# Fitting a nanobody to a YCII-related protein

The target is a YCII-related domain-containing protein from Gigasporaceae, possibly a single domain of it: MLLLNKFASKPFLLNVLSTNRLSGAIASDHDDPDAGARRLSSRPEHVSRANKSRETGLIVTGGAILSDTKSEDATMVGSVLIMEADSEEEVRKYLDEDPYVINKVWAGYEVLGFKLAFKP

The starting binder is a nanobody (VHH): EVKLVESGGGLVQPGGSLRLSCAASGSGFEKYTIGWYRQTPGKQRDLVADIFPAGVTVYGDSVKGRFTISRDNTKNTVYLQMNSLKPEDTAVYYCYGKRILGPSYWGQGTQVTVSS

Structure prediction before any mutation:
Amino acid sequence: MLLLNKFASKPFLLNVLSTNRLSGAIASDHDDPDAGARRLSSRPEHVSRANKSRETGLIVTGGAILSDTKSEDATMVGSVLIMEADSEEEVRKYLDEDPYVINKVWAGYEVLGFKLAFKP
Amino acid sequence: EVKLVESGGGLVQPGGSLRLSCAASGSGFEKYTIGWYRQTPGKQRDLVADIFPAGVTVYGDSVKGRFTISRDNTKNTVYLQMNSLKPEDTAVYYCYGKRILGPSYWGQGTQVTVSS
Repeated sequence: MLLLNKFASKPFLLNVLSTNRLSGAIASDHDDPDAGARRLSSRPEHVSRANKSRETGLIVTGGAILSDTKSEDATMVGSVLIMEADSEEEVRKYLDEDPYVINKVWAGYEVLGFKLAFKP
Repeated sequence: EVKLVESGGGLVQPGGSLRLSCAASGSGFEKYTIGWYRQTPGKQRDLVADIFPAGVTVYGDSVKGRFTISRDNTKNTVYLQMNSLKPEDTAVYYCYGKRILGPSYWGQGTQVTVSS
């Protein structure tokens, strides 16, 4: 009953939306025949690190890019991450230290600006 | 798309050095990850080193500390400096180029032979 006064919901919500600048990161896997095996073996460490970063709010969401949208046999060929970081340098440092870079799963990535248009 | 041509291979004694070059022609070189793989007869290709567009480098465990990859975007060229060479480094070295969400490109290879 008294909780509504604590939040001043309109100014608080507007500040979150107007000041939330996000980054998109798109990575592509290596194409050699062994890249998929490196992804599989590295995935536990990658997912563990990503889950910790979701708990801190650094990663908003992410997942694997598939080889196609129709086949049940689609393979993973890359990654997408949506991140809420203080700077592009923080995003790049995070990505450069990822198990998928260290273990040669990703052949590279691009960092893009991302602006949230719709709340889930 | 890019076309990749390797050079600089040859015969060298153990402990010696070589520098490989990967010259790219075509547009957009600065947007590619360029890397090196090597292959010995009867074995799978090993990833030797990558250099990302922003300059991040990644090395295979067996070459870390001995090999250095670098890029010169003004010459559209990537270099692999190979120091402290061992007989186990003997292979055909292939240059590799990858653009995010794009196809991969390969050079034709250059032979490196390390023997006494």

On the target, the site includes strand residues I26 to D29, I65 and A107 to E110. Loops supply H30 to P33, K104 and W106, and helices add D34, R92, D96 and V101.

Numbering runs sequentially along each chain, without an antibody scheme. All structures and binding outcomes here are computational predictions, and none comes from an experiment. Each variant is built on, and compared with, the best design so far, called the parent.

## G102->R

What happens when G102, in the binder's CDR3 loop, becomes arginine?

Prediction: The change is expected to reduce affinity sharply. G102 has no steady contact with the target, and with arginine the binder cannot be placed reliably. Contacts do not explain this, though the loop may need glycine's backbone freedom.

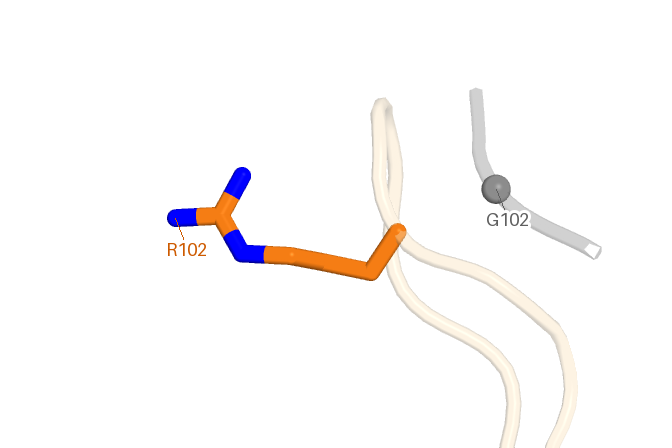
G102->R is shown with no target residue near enough to draw; close-ups use gray for old side chains, orange for new ones and blue for target residues. Here and below, any dashes link polar atoms that lie close in one sampled model; only those that persist from model to model count as bonds in the text.

## T33->S and I100->M

How does the binder fare with serine in CDR1 and methionine in CDR3?

Prediction: Greatly reduced affinity is expected. In the parent, T33 hydrogen-bonds to the backbone of target A107, while I100 rests against target I26, S28 and G108 to E110. The variant has no dependable binding geometry. Both changes remove branching that may steady the packing, and either could be responsible.

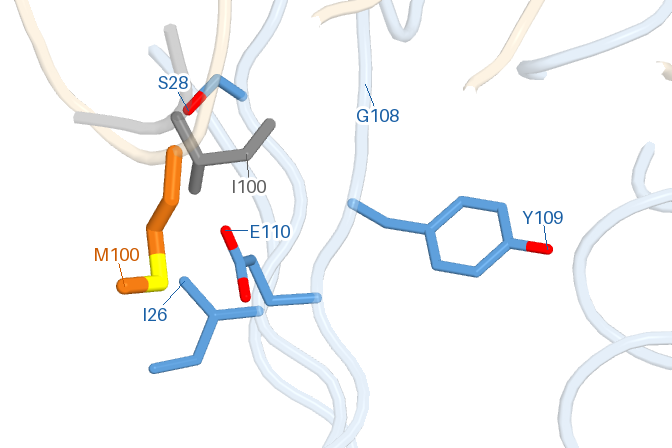
I100->M is shown with target I26, S28 and G108 to E110.

## V56->A

What does trimming V56 in CDR2 to alanine do?

Prediction: This change is expected to enhance affinity. Valine lies against target D96, whereas alanine only grazes it. A branched hydrophobic group may be a poor neighbor for a carboxylate, which prefers water or polar partners. A56 is carried forward.

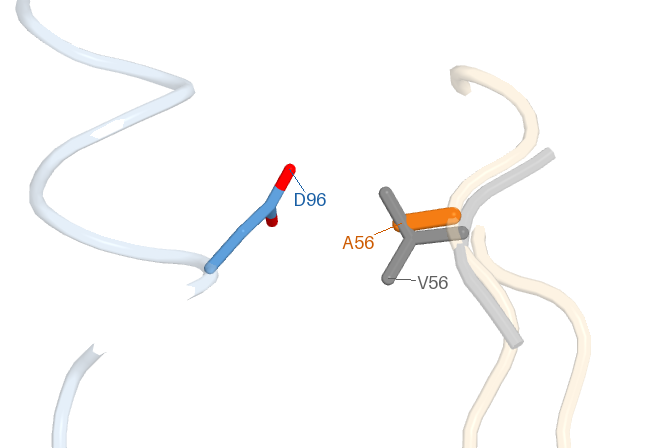
V56->A is shown beside target D96.

## F52->W

How does tryptophan compare with F52 in CDR2?

Prediction: It is expected to reduce affinity. Phenylalanine covers target V101, A107, G108 and Y109. Tryptophan keeps these neighbors and adds target W106, so extra contact need not help. The larger ring may sit less comfortably, and the parent keeps F52.

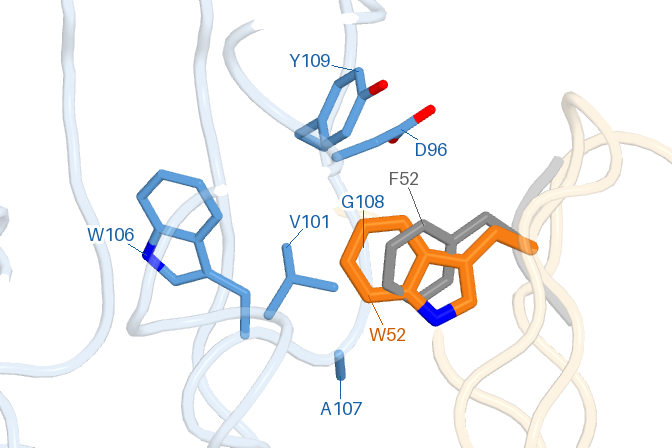
F52->W is shown with target D96, V101 and W106 to Y109.

## F52->M and V58->L

What if CDR2 takes methionine at 52 and leucine at 58?

Prediction: Together they are expected to reduce affinity severely. The parent's F52 covers the target patch around V101 and Y109, and V58 leans on target K104. The variant's placement is uncertain. Flexible methionine may replace a flat ring poorly, but leucine's effect cannot be separated out.

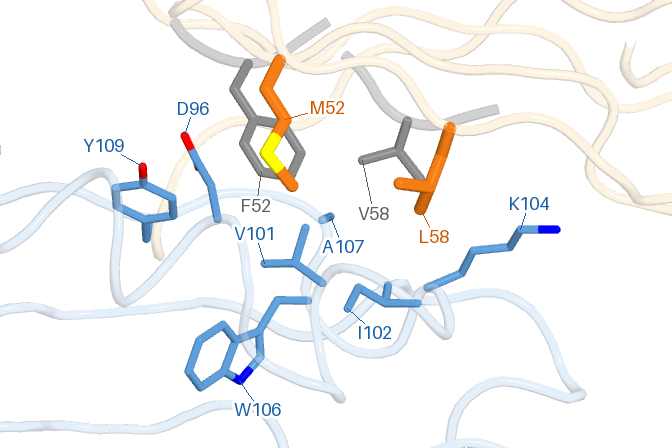
F52->M and V58->L are shown with target residues including V101, K104 and Y109.

## R99->W

What follows from replacing R99 in CDR3 with tryptophan?

Prediction: A large reduction in affinity is expected. Arginine only brushes target S28, yet the variant finds no convincing position on the target. So slight a contact explains little; the bulky ring might disturb the loop carrying I100.

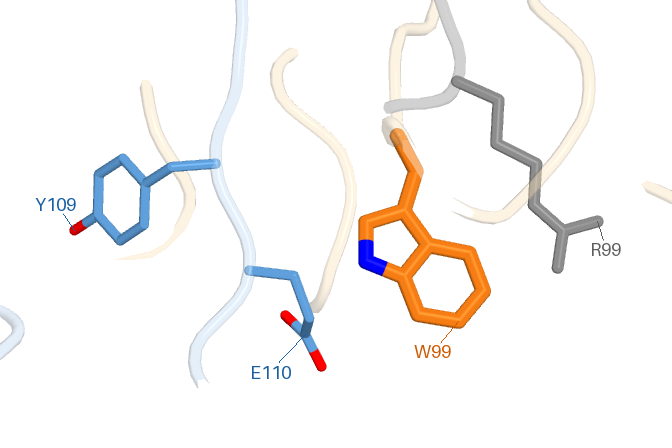
R99->W is shown with target Y109 and E110.

## D50->N and F52->S

How do asparagine and serine serve at these CDR2 positions?

Prediction: The pair is expected to reduce affinity greatly. D50 hydrogen-bonds to target H30 in the parent, while the variant's contacts cannot be assigned. Asparagine removes the charge beside that histidine, and serine removes the ring against target V101 and Y109. Either loss could matter.

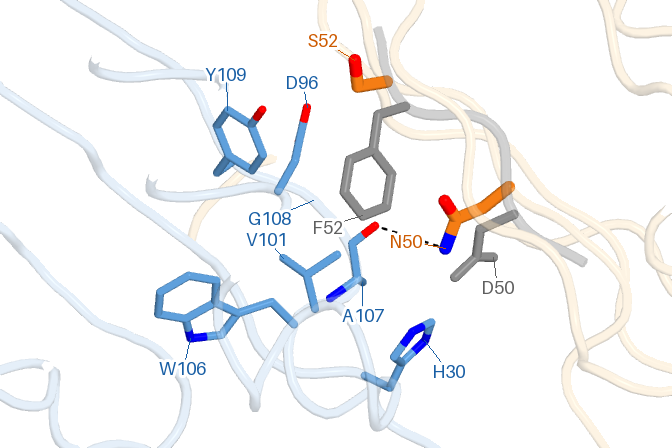
D50->N and F52->S are shown with target residues including H30, V101 and Y109.

## F52->H and A54->S

What about histidine at 52 with serine at 54, also in CDR2?

Prediction: Affinity is expected to fall steeply. The parent's A54 just reaches target R92, while F52 makes broad contact nearby. No reliable complex emerges for the variant. Histidine may be too polar for the target's V101 patch, although serine could share the blame.

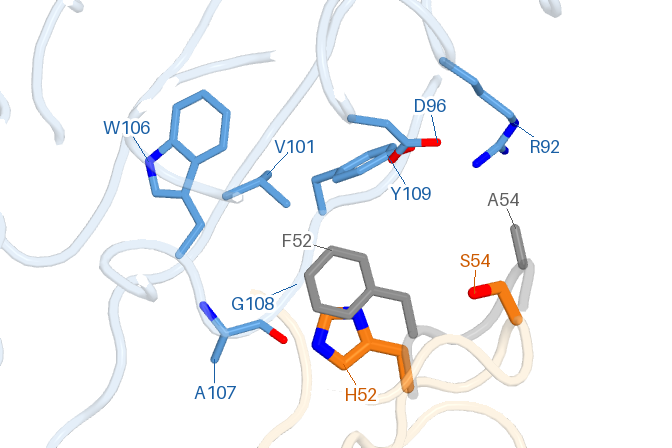
F52->H and A54->S are shown with target residues including R92, V101 and Y109.

## F52->P

How does CDR2 respond to proline at 52?

Prediction: This single change is expected to reduce affinity drastically. The ring that covers target V101 and A107 to Y109 is gone, and the binder's position becomes unclear. Proline also restricts the backbone and may distort the loop.

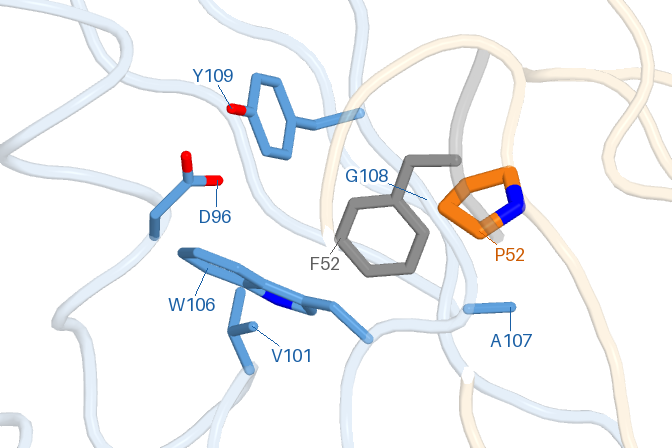
F52->P is shown with target D96, V101 and W106 to Y109.

## A56->K and R99->M

What comes of lysine in CDR2 together with methionine in CDR3?

Prediction: The combination is expected to enhance affinity greatly. Where A56 skims target D96, K56 lies against both D96 and V101. Its long chain may add packing while its positive charge suits the acidic neighbor, though no salt bridge is modelled. M99 gives up arginine's faint contact with target S28 and has no steady partner. The contacts point toward lysine, but neither change is tested alone. Both enter the parent.

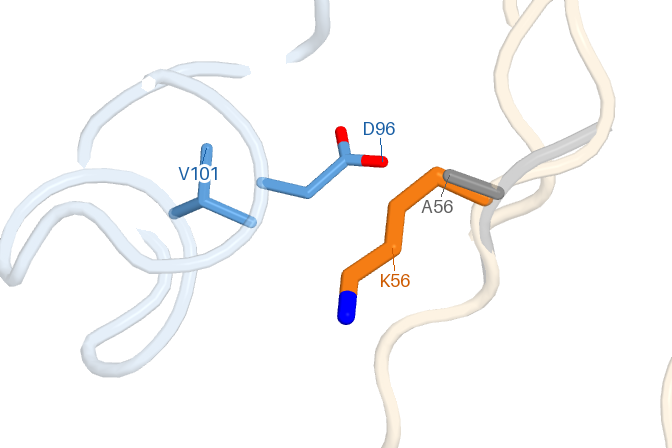
A56->K is shown with target D96 and V101.

## I34->M and K56->A

What if I34 in CDR1 becomes methionine while 56 returns to alanine?

Prediction: These changes are expected to reduce affinity substantially. Neither residue at 34 steadily contacts the target, while A56 loses target V101 and scarcely reaches D96. This supports a role for lysine, although M34 could act within the nanobody's fold.

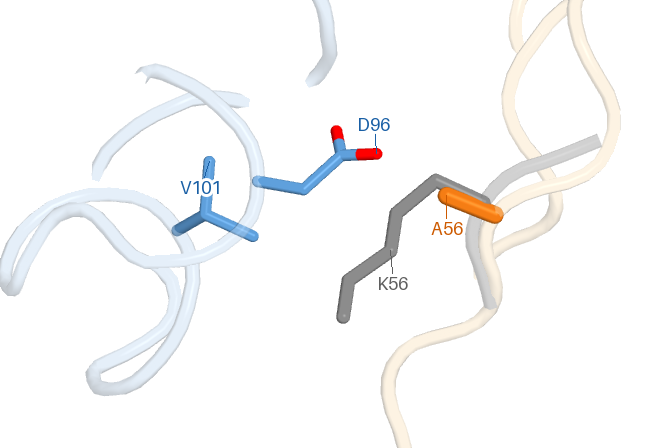
K56->A is shown with target D96 and V101.

## T33->V

How does valine compare with the similarly shaped T33 in CDR1?

Prediction: Much lower affinity is expected. Threonine touches target A107 and hydrogen-bonds to its backbone, whereas the variant has no trustworthy placement. Valine keeps the branching but lacks the hydroxyl, suggesting that the hydrogen bond matters.

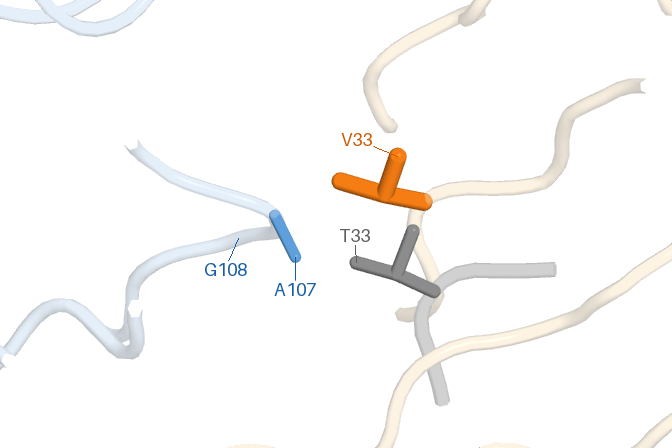
T33->V is shown with target A107 and G108.

## A54->N and K56->A

What happens with asparagine at 54 and alanine at 56 in CDR2?

Prediction: This pairing is expected to reduce affinity heavily. The parent's A54 lightly touches target R92, and K56 meets target D96 and V101. The variant's interface is unresolved. Losing lysine plausibly hurts, and asparagine may add its own cost.

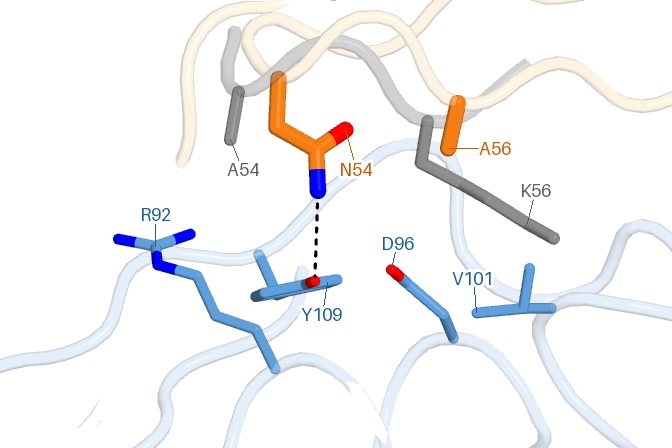
A54->N and K56->A are shown with target R92, D96, V101 and Y109.

## T33->M and F52->M

How does methionine fare in both CDR1 and CDR2?

Prediction: A steep reduction in affinity is expected. T33 and F52 both meet target A107, and their replacements yield no credible arrangement. Methionine offers neither a hydroxyl nor a ring, so either change could weaken this region.

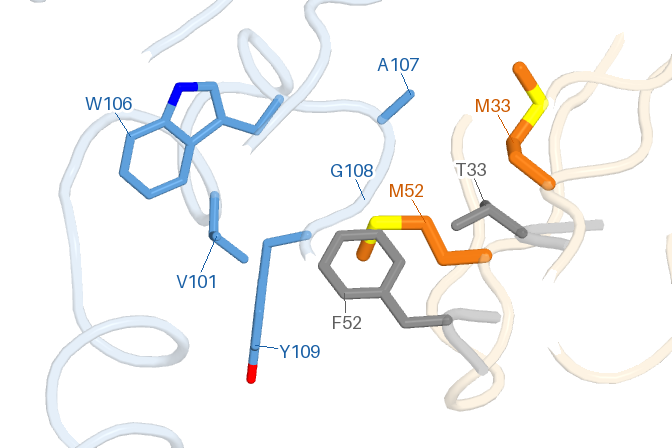
T33->M and F52->M are shown with target V101 and W106 to Y109.

## K56->N and S104->K

What do asparagine in CDR2 and lysine in CDR3 bring?

Prediction: They are expected to reduce affinity sharply. In the parent, K56 contacts target D96 and V101, and S104 hydrogen-bonds to target D31. The variant cannot be positioned with confidence. Asparagine may lack the reach and charge useful at 56, while lysine may be too long at 104 despite its complementary charge.

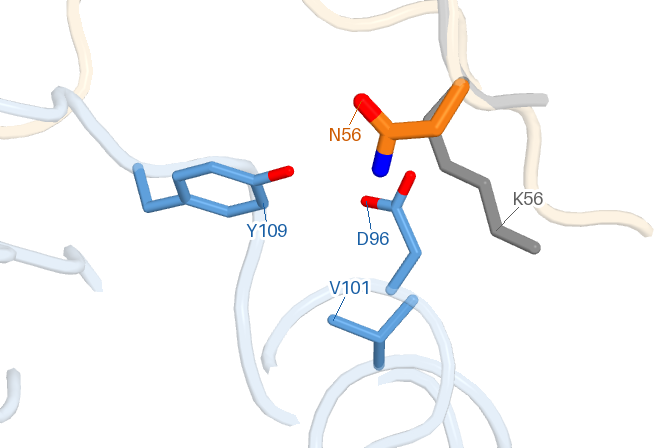
K56->N is laid onto the parent's pose, with target D96, V101 and Y109.

## V58->S

What is the effect of serine in place of V58 in CDR2?

Prediction: Serine is expected to reduce affinity greatly. Valine sits against target K104, which serine hardly reaches. The hydrocarbon stretch of that lysine probably favors a nonpolar neighbor.

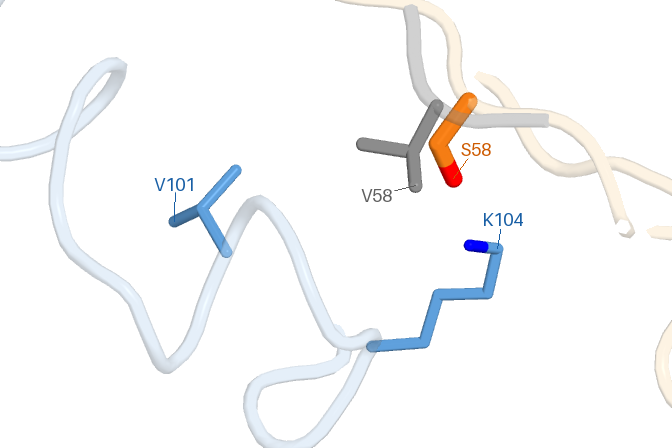
V58->S is shown with target V101 and K104.

## What the target favors

The best design carries V56->K and R99->M relative to the start: EVKLVESGGGLVQPGGSLRLSCAASGSGFEKYTIGWYRQTPGKQRDLVADIFPAGKTVYGDSVKGRFTISRDNTKNTVYLQMNSLKPEDTAVYYCYGKMILGPSYWGQGTQVTVSS

These changes are expected to enhance affinity greatly, and the modelled interface is moderately confident.

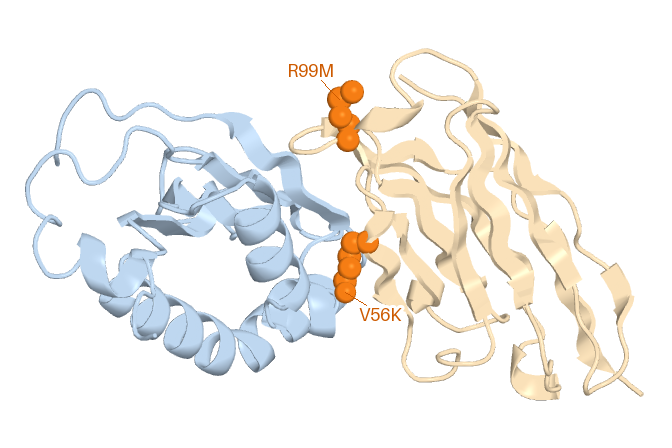
The final complex shows the target in pale blue and the binder in pale orange, with changed side chains as orange spheres.

The predictions favor a binder with a hydroxyl at T33 for the target's A107 backbone, and phenylalanine at 52 over target V101 and A107 to Y109. They also favor nonpolar V58 beside target K104 and, with M99 present, a long, positive K56 beside target D96.

Other retained contacts are not tested individually. Binder Y37 and D50 hydrogen-bond to target H30, while binder K98 forms a salt bridge and S104 a hydrogen bond with target D31. The binder's hydrophobic I100 and L101 cover target I26.

The predictions discourage replacing F52, removing the hydroxyl at 33, placing valine at 56 or serine at 58, and introducing W99 or R102 into CDR3, where even positions with little target contact appear sensitive.